# Refining a minibinder against a DNA alkylation repair protein

A tryptophan set among small and aliphatic side chains marks this largely helical site on a DNA alkylation repair protein from Micrococcaceae (the sequence may cover only one domain). All structures here were modelled, and every binding outcome is a prediction drawn from them, not a measurement.

Target: MTGEFAIRRLLAADLDRALAVVRTWTAHPDEHVRRLASEGTRPYLPWAVRVPALRARPAATIPLLDALYRDPHEYVRRSVANHLNDLARHAPDAVLETAAGWLAEPDANTAWVVRHGLRTLVKKANPGALALELQINGIRSGHTEFMVEAET

Starting binder, 68 residues: SEELKKWGEKFKKALEKDIEEGEKVFEKFFDYLDKKGKKKFTKEEMELLEKMIIKLIKKEIKIIKKNQ

The two are predicted to dock like this:
């Protein structure tokens, strides 16, 4: 994608100023521009220009995700979820803190965004991620029948 | 600056032809900035880079929507 390539050239050249520019895109009226603010700043894009500074500073893009997790368009939210999941490799505690914050200020889509954003940590049995997944699925005091849904 | 205005016009003309020509001028502009040897771009250079990127994005979106 031409737009993703161009953004990553800018990020590689000057991360902080590029992120300041991209932050203004999270309020853009066109959903493709808002999606690109999340998608173009992902630390793991296999066919794009490498931006090592994003991996070195995994929390740097969290403000972009905070601006977009309740976006009205599904493919913006899907990019946000995948981006959050990318961050799990180098910043699992920041991912958990971020996800918990979103669940404290949710919309109808936020449970889905958090579930998909935590998928790597859940597969690795991260205790904080498992707790948040159970919170999303609902837990009754002591009953195991709600635990079956946590495996989906 | 006058040099940046020339780059902006070159990019605009190229993008009017097609997105690939616009992308080529964007890359040449990046190479020009890199040859200046500074670690950070000026405010005006960043503004032009942002304008070029947004125009490339919008052109790409139009192509995608036309093909749907």
């Amino acid at each position: 994608m031409t737009g993703e390539f161009a953004i990553r050239r800018l990020l590689a050249a000057d991360l902080d100023r590029a992120l300041a520019v991209v932050r203004t895109w999270t309020a853009h009226p066109d959903e493709h521009v808002r999606r690109l603010a999340s998608e173009g700043t992902r630390p793991y894009l296999p066919w794009a220009v490498r931006v090592p500074a994003l991996r070195a500073r995994p929390a740097a893009t969290i403000p972009l995700l905070d601006a977009l997790y309740r976006d009205p368009h599904e493919y913006v939210r899907r990019s946000v979820a995948n981006h959050l999941n990318d961050l799990a490799r180098h910043a699992p505690d920041a991912v958990l803190e971020t996800a918990a914050g979103w669940l404290a200020e949710p919309d109808a889509n936020t449970a889905w965004v958090v579930r998909h954003g935590l998928r790597t940590l859940v597969k690795k049995a991260n205790p904080g991620a498992l707790a948040l997944e159970l919170q999303i699925n609902g837990i009754r005091s002591g009953h195991t029948e709600f635990m079956v849904e946590a495996e989906t | 600056s006058e040099e940046l205005k020339k780059w902006g016009e070159k990019f605009k003309k190229a993008l009017e032809k097609d997105i690939e020509e616009g992308e080529k001028v964007f890359e040449k502009f990046f190479d020009y900035l890199d040859k200046k040897g500074k670690k950070k771009f000026t405010k005006e250079e960043m503004e032009l880079l942002e304008k070029m990127i947004i125009k490339l994005i919008k052109k790409e979106i139009k192509i995608i929507k036309k093909n749907q």

The binder's second helix lay along target T2, A6, R9, L10 and A13, while its third reached the tryptophan, W25, and the target's N-terminus. Each step made substitutions in the reference, meaning the best binder so far.

## 1. M46L

With M46L present, the binder's predicted hold on the target was unchanged. Leucine kept methionine's contacts with target L10 and R17 and added V21, while binder I57 lost touch with W25. Either hydrophobic side chain seemed to serve, and the reference stayed.

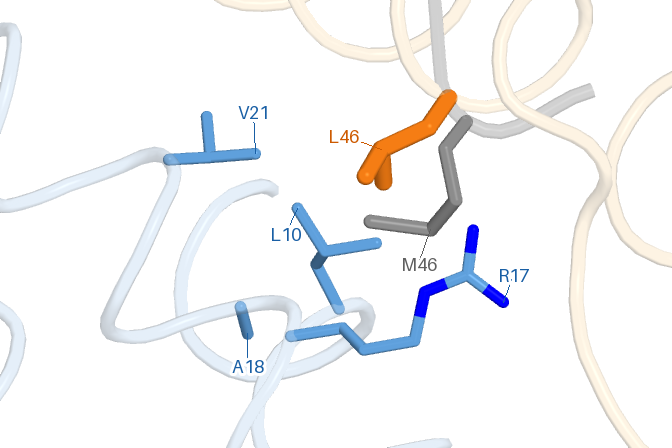
M46L beside target L10, R17, A18 and V21, with the old side chain gray, the new one orange and target residues blue. Here and below, any dashes link polar atoms that lie close in one sampled model; only those that persist from model to model count as bonds in the text.

## 2. D31E/I61V

Versus the reference, D31E/I61V was probably an equally good binder. Either acid at position 31 only grazed target R9, and valine met target H32 as isoleucine had. These conservative substitutions were not kept.

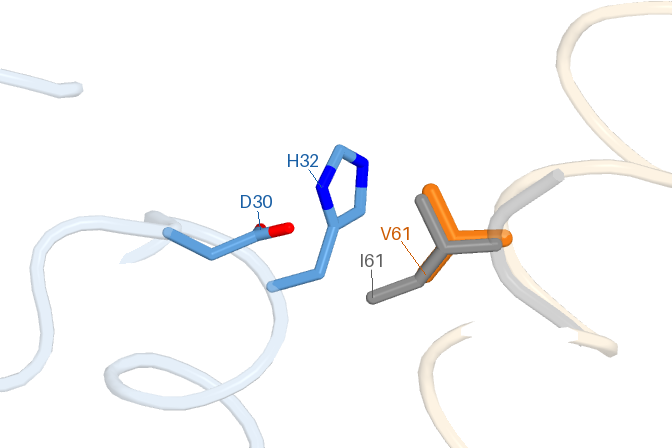
I61V with target D30 and H32.

## 3. T42V/E60R

T42V/E60R sent predicted binding down. Position 42 remained marginal, but binder E60 had nestled against target M1 and T2 and hydrogen-bonded to the backbone of T2 and G3. Arginine kept only a hydrogen bond to T2. Exposed backbone NH groups at the start of a helix favor acidic partners, so the charge reversal was the likelier cause.

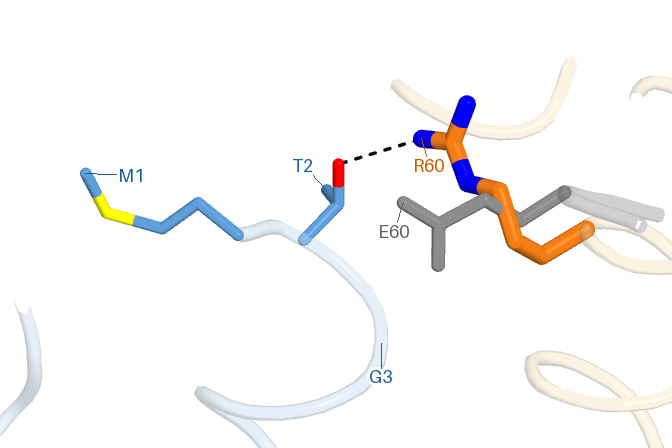
E60R with target M1, T2 and G3.

## 4. T42H/E60I

Given T42H/E60I, the hold was expected to loosen. Isoleucine still touched target M1 and T2 but could not hydrogen-bond to their stretch of backbone. Histidine found no steady partner, and binder F41 lost its backbone hydrogen bond to target R17. Either loss may have mattered.

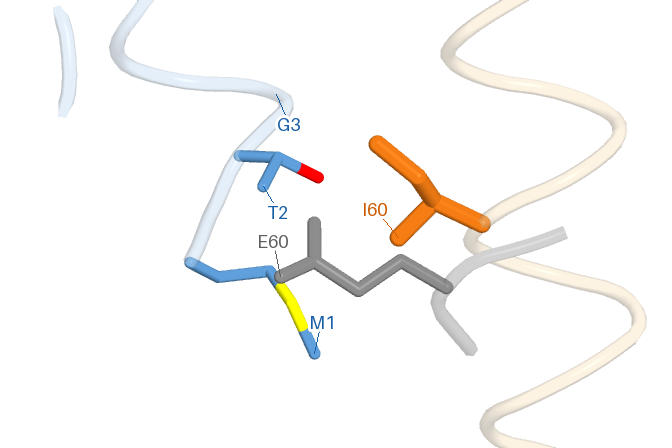
E60I with target M1, T2 and G3.

## 5. E27N/K43D

Against the reference, E27N/K43D was predicted to be the stronger binder. Position 27 traded its salt bridge with target R9 for a hydrogen bond. At position 43, a lysine with no steady contact became an aspartate paired with target R17. That new charge pair plausibly helped, though neither substitution was tested alone. This design became the reference.

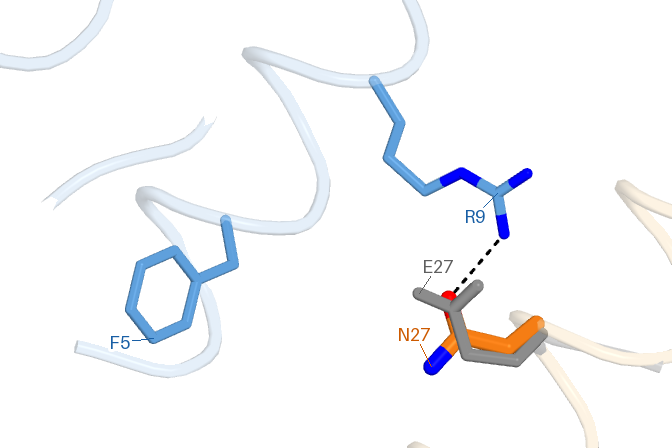
E27N with target F5 and R9.

## 6. N27E/F30L/F41L/E60D

N27E/F30L/F41L/E60D brought computed binding sharply down. Glutamate restored the salt bridge to target R9, and D60 still bonded to the N-terminal backbone. However, both phenylalanines had covered target L10 and A13, and neither leucine did. Uncovering this hydrophobic patch was the most plausible cost.

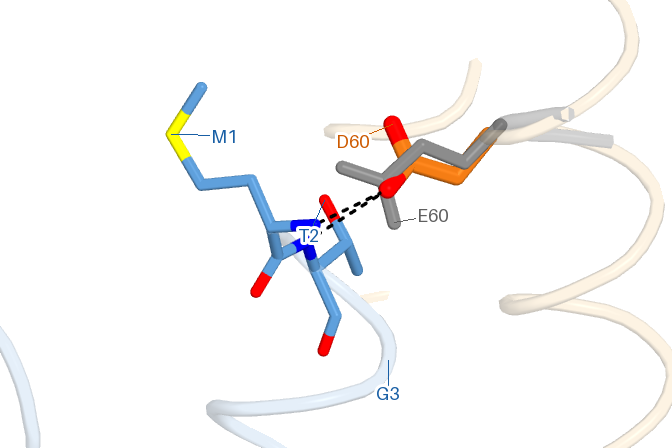
E60D with target M1, T2 and G3.

## 7. M46E/I57M

With M46E/I57M, the modelled hold loosened greatly. Glutamate still lay against target L10 and R17, placing a charge beside a hydrophobic residue without earning a salt bridge. Methionine at 57 kept target L36 but exchanged W25 for V33. The poorly accommodated charge was a reasonable suspect, although the pair could not be separated.

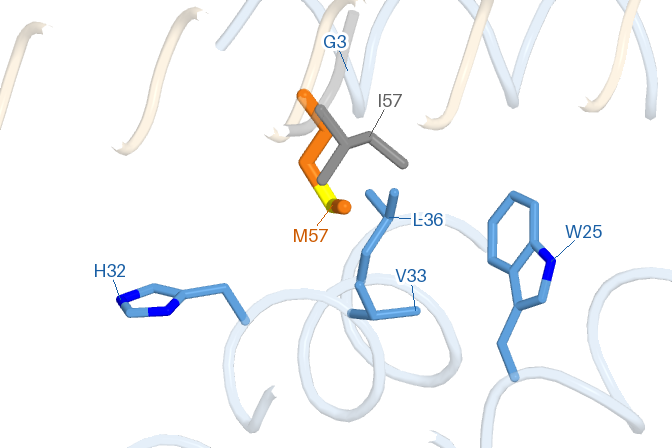
I57M with target G3, W25, H32, V33 and L36.

## 8. N27W

Versus the reference, N27W was probably the weaker binder. Tryptophan spread across target F5, A6 and R9 but gave up the hydrogen bond to R9. Binder I19 and I53 also lost contact with target T2 and I7, respectively. The bulky ring may have disturbed the fit, showing that wider contact at one position need not help overall.

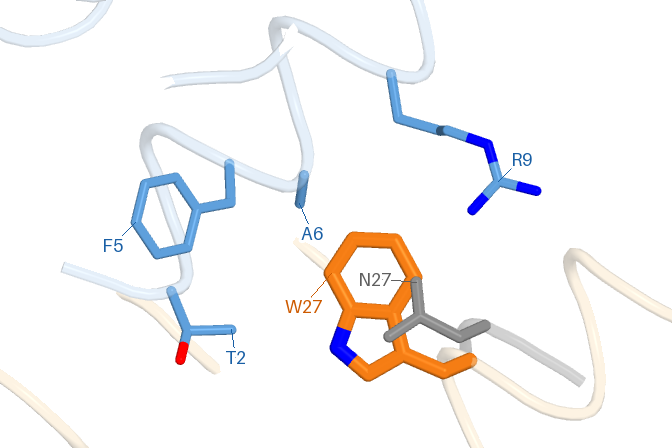
N27W with target T2, F5, A6 and R9.

## 9. N27D/F41Y/E60D/K65R

N27D/F41Y/E60D/K65R lowered predicted binding. D27 and R65 formed salt bridges with target R9 and D30, and D60 retained backbone hydrogen bonds. Tyrosine at 41, however, lost target L10. Exposed salt bridges often contribute little, and these perhaps failed to offset the lost hydrophobic contact.

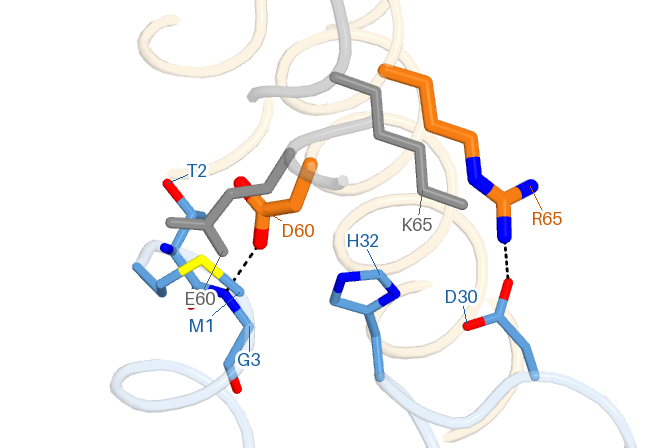
E60D and K65R with target M1, T2, G3, D30 and H32.

## 10. K36L/E60D

With K36L/E60D in place, the hold was expected to stay about the same. Binder position 36 had no steady target contact before or after. The shorter acid at 60 still bonded to the backbone of target T2 and G3, though no longer to that of M1. The reference was unchanged.

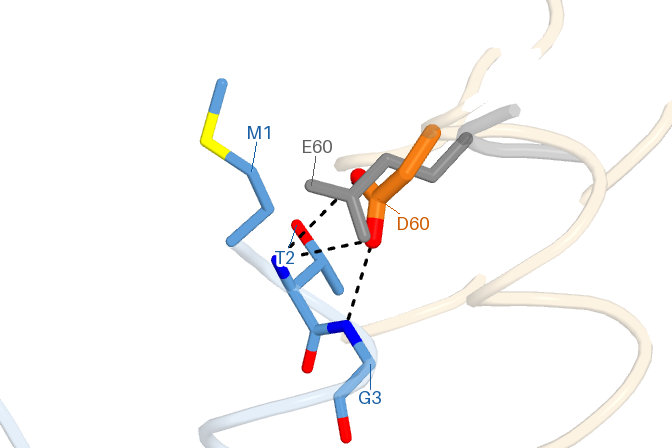
E60D with target M1, T2 and G3.

## 11. M46L

Tried on the current reference, M46L was again predicted to bind equally well. Leucine touched target L10 and R17 just as methionine did, and was not adopted.

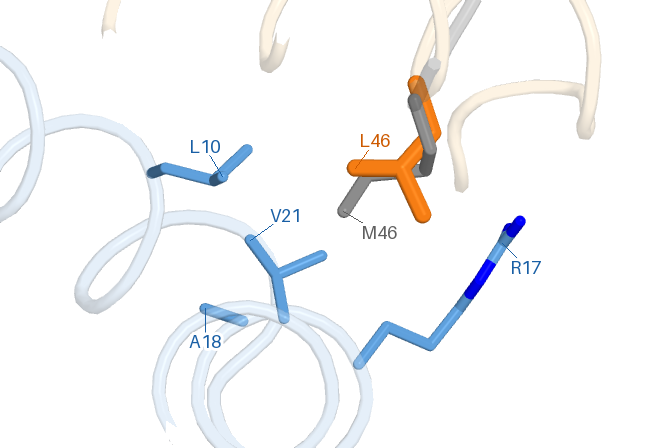
M46L with target L10, R17, A18 and V21.

## 12. E60D

E60D alone raised predicted binding and gave the new reference. Aspartate stayed against target M1 and T2 and bonded to the backbone of T2 and G3, while binder I64 gained contact with target M1 and H32. The shorter side chain may have let the helix settle closer. The contacts did not explain why no gain appeared alongside K36L in step 10.

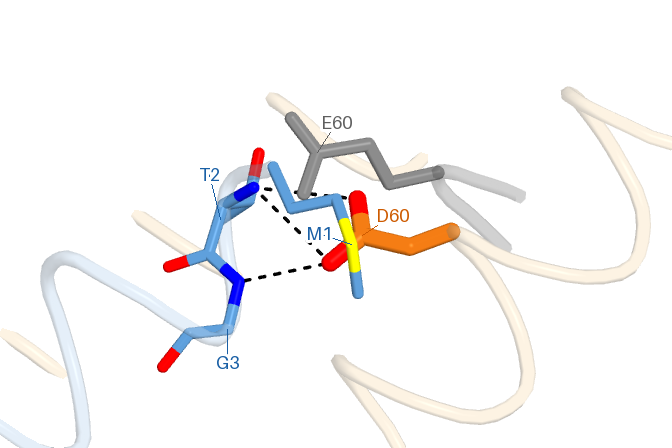
E60D with target M1, T2 and G3.

## 13. F26R/K65Q

With F26R/K65Q, the predicted hold became far looser. Arginine still reached target A6 and bonded to the T2 backbone, but it put a charge where an aromatic ring had been. Binder I19, N27 and F30 lost contacts with target T2, R9 and A13, respectively. Glutamine also dropped the salt bridge that K65 made with target D30 in this reference, so both substitutions could have contributed.

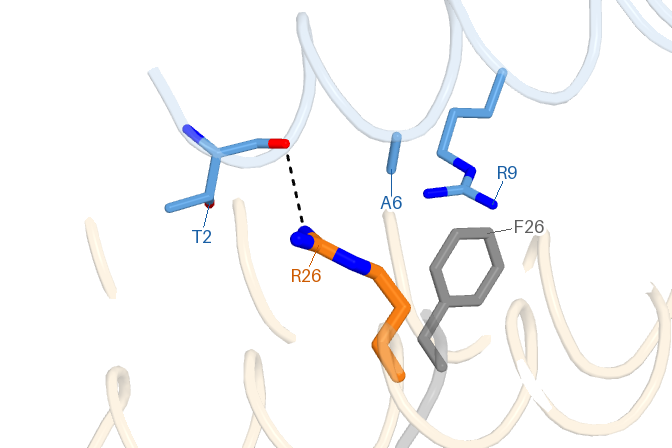
F26R with target T2, A6 and R9.

## 14. K65G

Versus the reference, K65G was probably the weaker binder. The salt bridge to target D30 vanished, as did binder I61's contact with that residue, and new contacts with target W25 did not compensate. Glycine may also have destabilized the end of the helix.

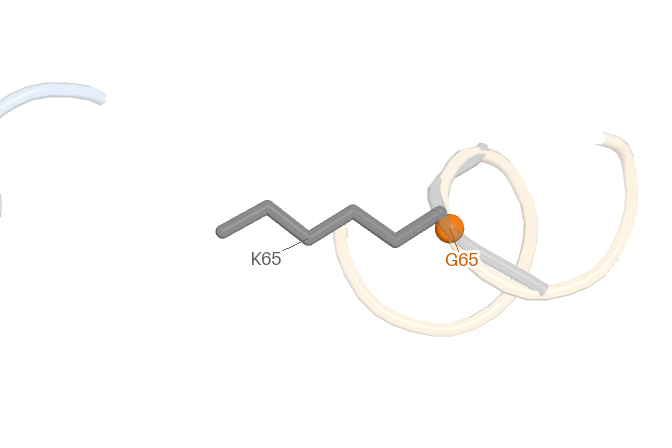
K65G, with the old binder laid onto the new pose and no target residue close enough to be drawn.

## 15. E9K/E23F/M46L/I57A

E9K/E23F/M46L/I57A sent computed binding up, and all four were carried forward. Binder position 9 remained without a steady contact. Phenylalanine at 23 extended from target T2 onto F5 and A6, and L46 added V21. Alanine at 57 left target W25 and only brushed G3 and L36, while binder E50 and I54 engaged W25. The gain came despite losing the K65 salt bridge. The new aromatic coverage was a plausible contributor, but was not isolated.

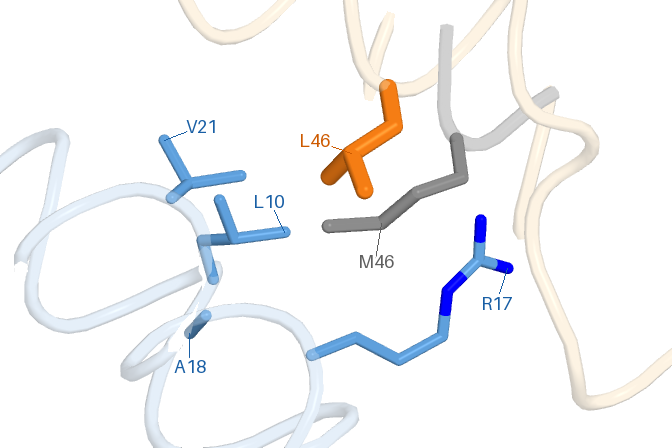
M46L with target L10, R17, A18 and V21.

## 16. F23Q/D43Q/I53F/I61Y

Given F23Q/D43Q/I53F/I61Y, the hold was expected to loosen greatly. The glutamines gave up close contact with target T2, F5 and A6 and the salt bridge to R17. F53 met the same target residues as isoleucine, and Y61 added target Y75, but binder D60 lost hydrogen bonds to T2 and G3. Several anchors weakened together, so no single substitution could be blamed.

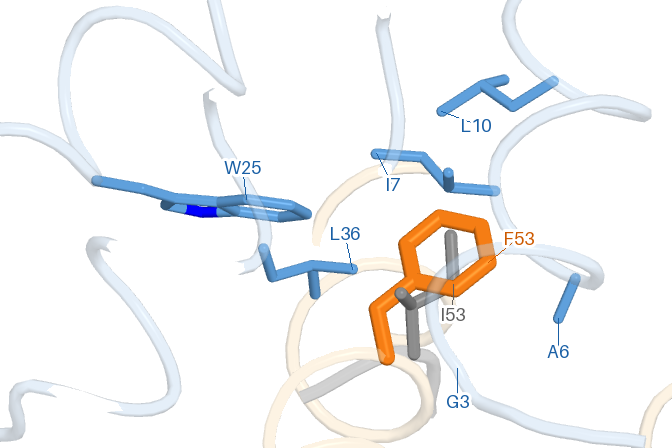
I53F with target G3, A6, I7, L10, W25 and L36.

## 17. F26L

Against the reference, F26L was predicted to be a much weaker binder. Leucine hardly reached target A6, and binder F23, F30 and L56 lost contact with target A6, A13 and T2, respectively. Although F26 had touched only a small alanine, its ring apparently supported the surrounding interface. Hydrophobicity alone did not seem to suffice.

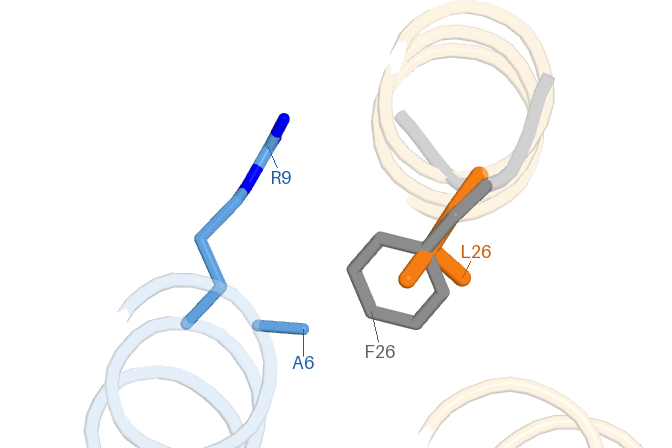
F26L with target A6 and R9.

## What this target wants

The best design came from step 15 and was predicted to bind far better than the start, with a confidently modelled interface. It carried E9K, E23F, E27N, K43D, M46L, I57A and E60D.

Final binder: SEELKKWGKKFKKALEKDIEEGFKVFNKFFDYLDKKGKKKFTDEELELLEKMIIKLAKKDIKIIKKNQ

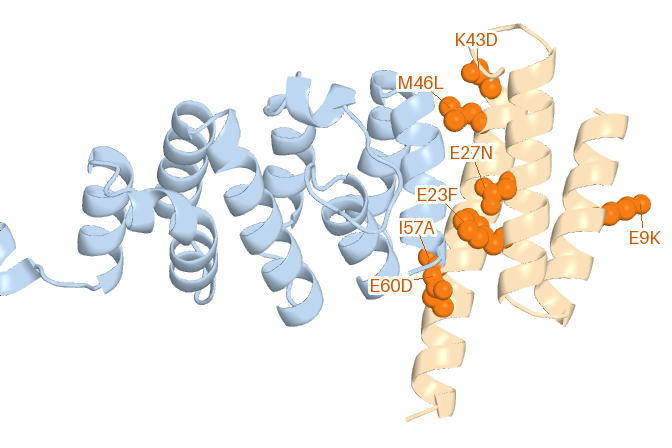
The final complex, with the target pale blue, the binder pale orange and side chains that differ from the start as orange spheres.

The predictions favor binder phenylalanines at 23, 26, 30 and 41, covering the target helix from T2 to A13, with the clearest evidence at 26. Leucine or methionine suits position 46 beside target L10. Binder E50, I53 and I54 surround target W25, and position 57 can be small.

Around this hydrophobic core, the predictions favor aspartate at 60 for the target's N-terminal backbone. They also support aspartate at 43 for target R17 and asparagine at 27 for target R9, though those were introduced together.

The models argue against shrinking the phenylalanines, placing charge at 26 or 46, removing the acid at 60, or using tryptophan at 27 or glycine at 65. Extra peripheral salt bridges did not rescue designs that gave up hydrophobic coverage.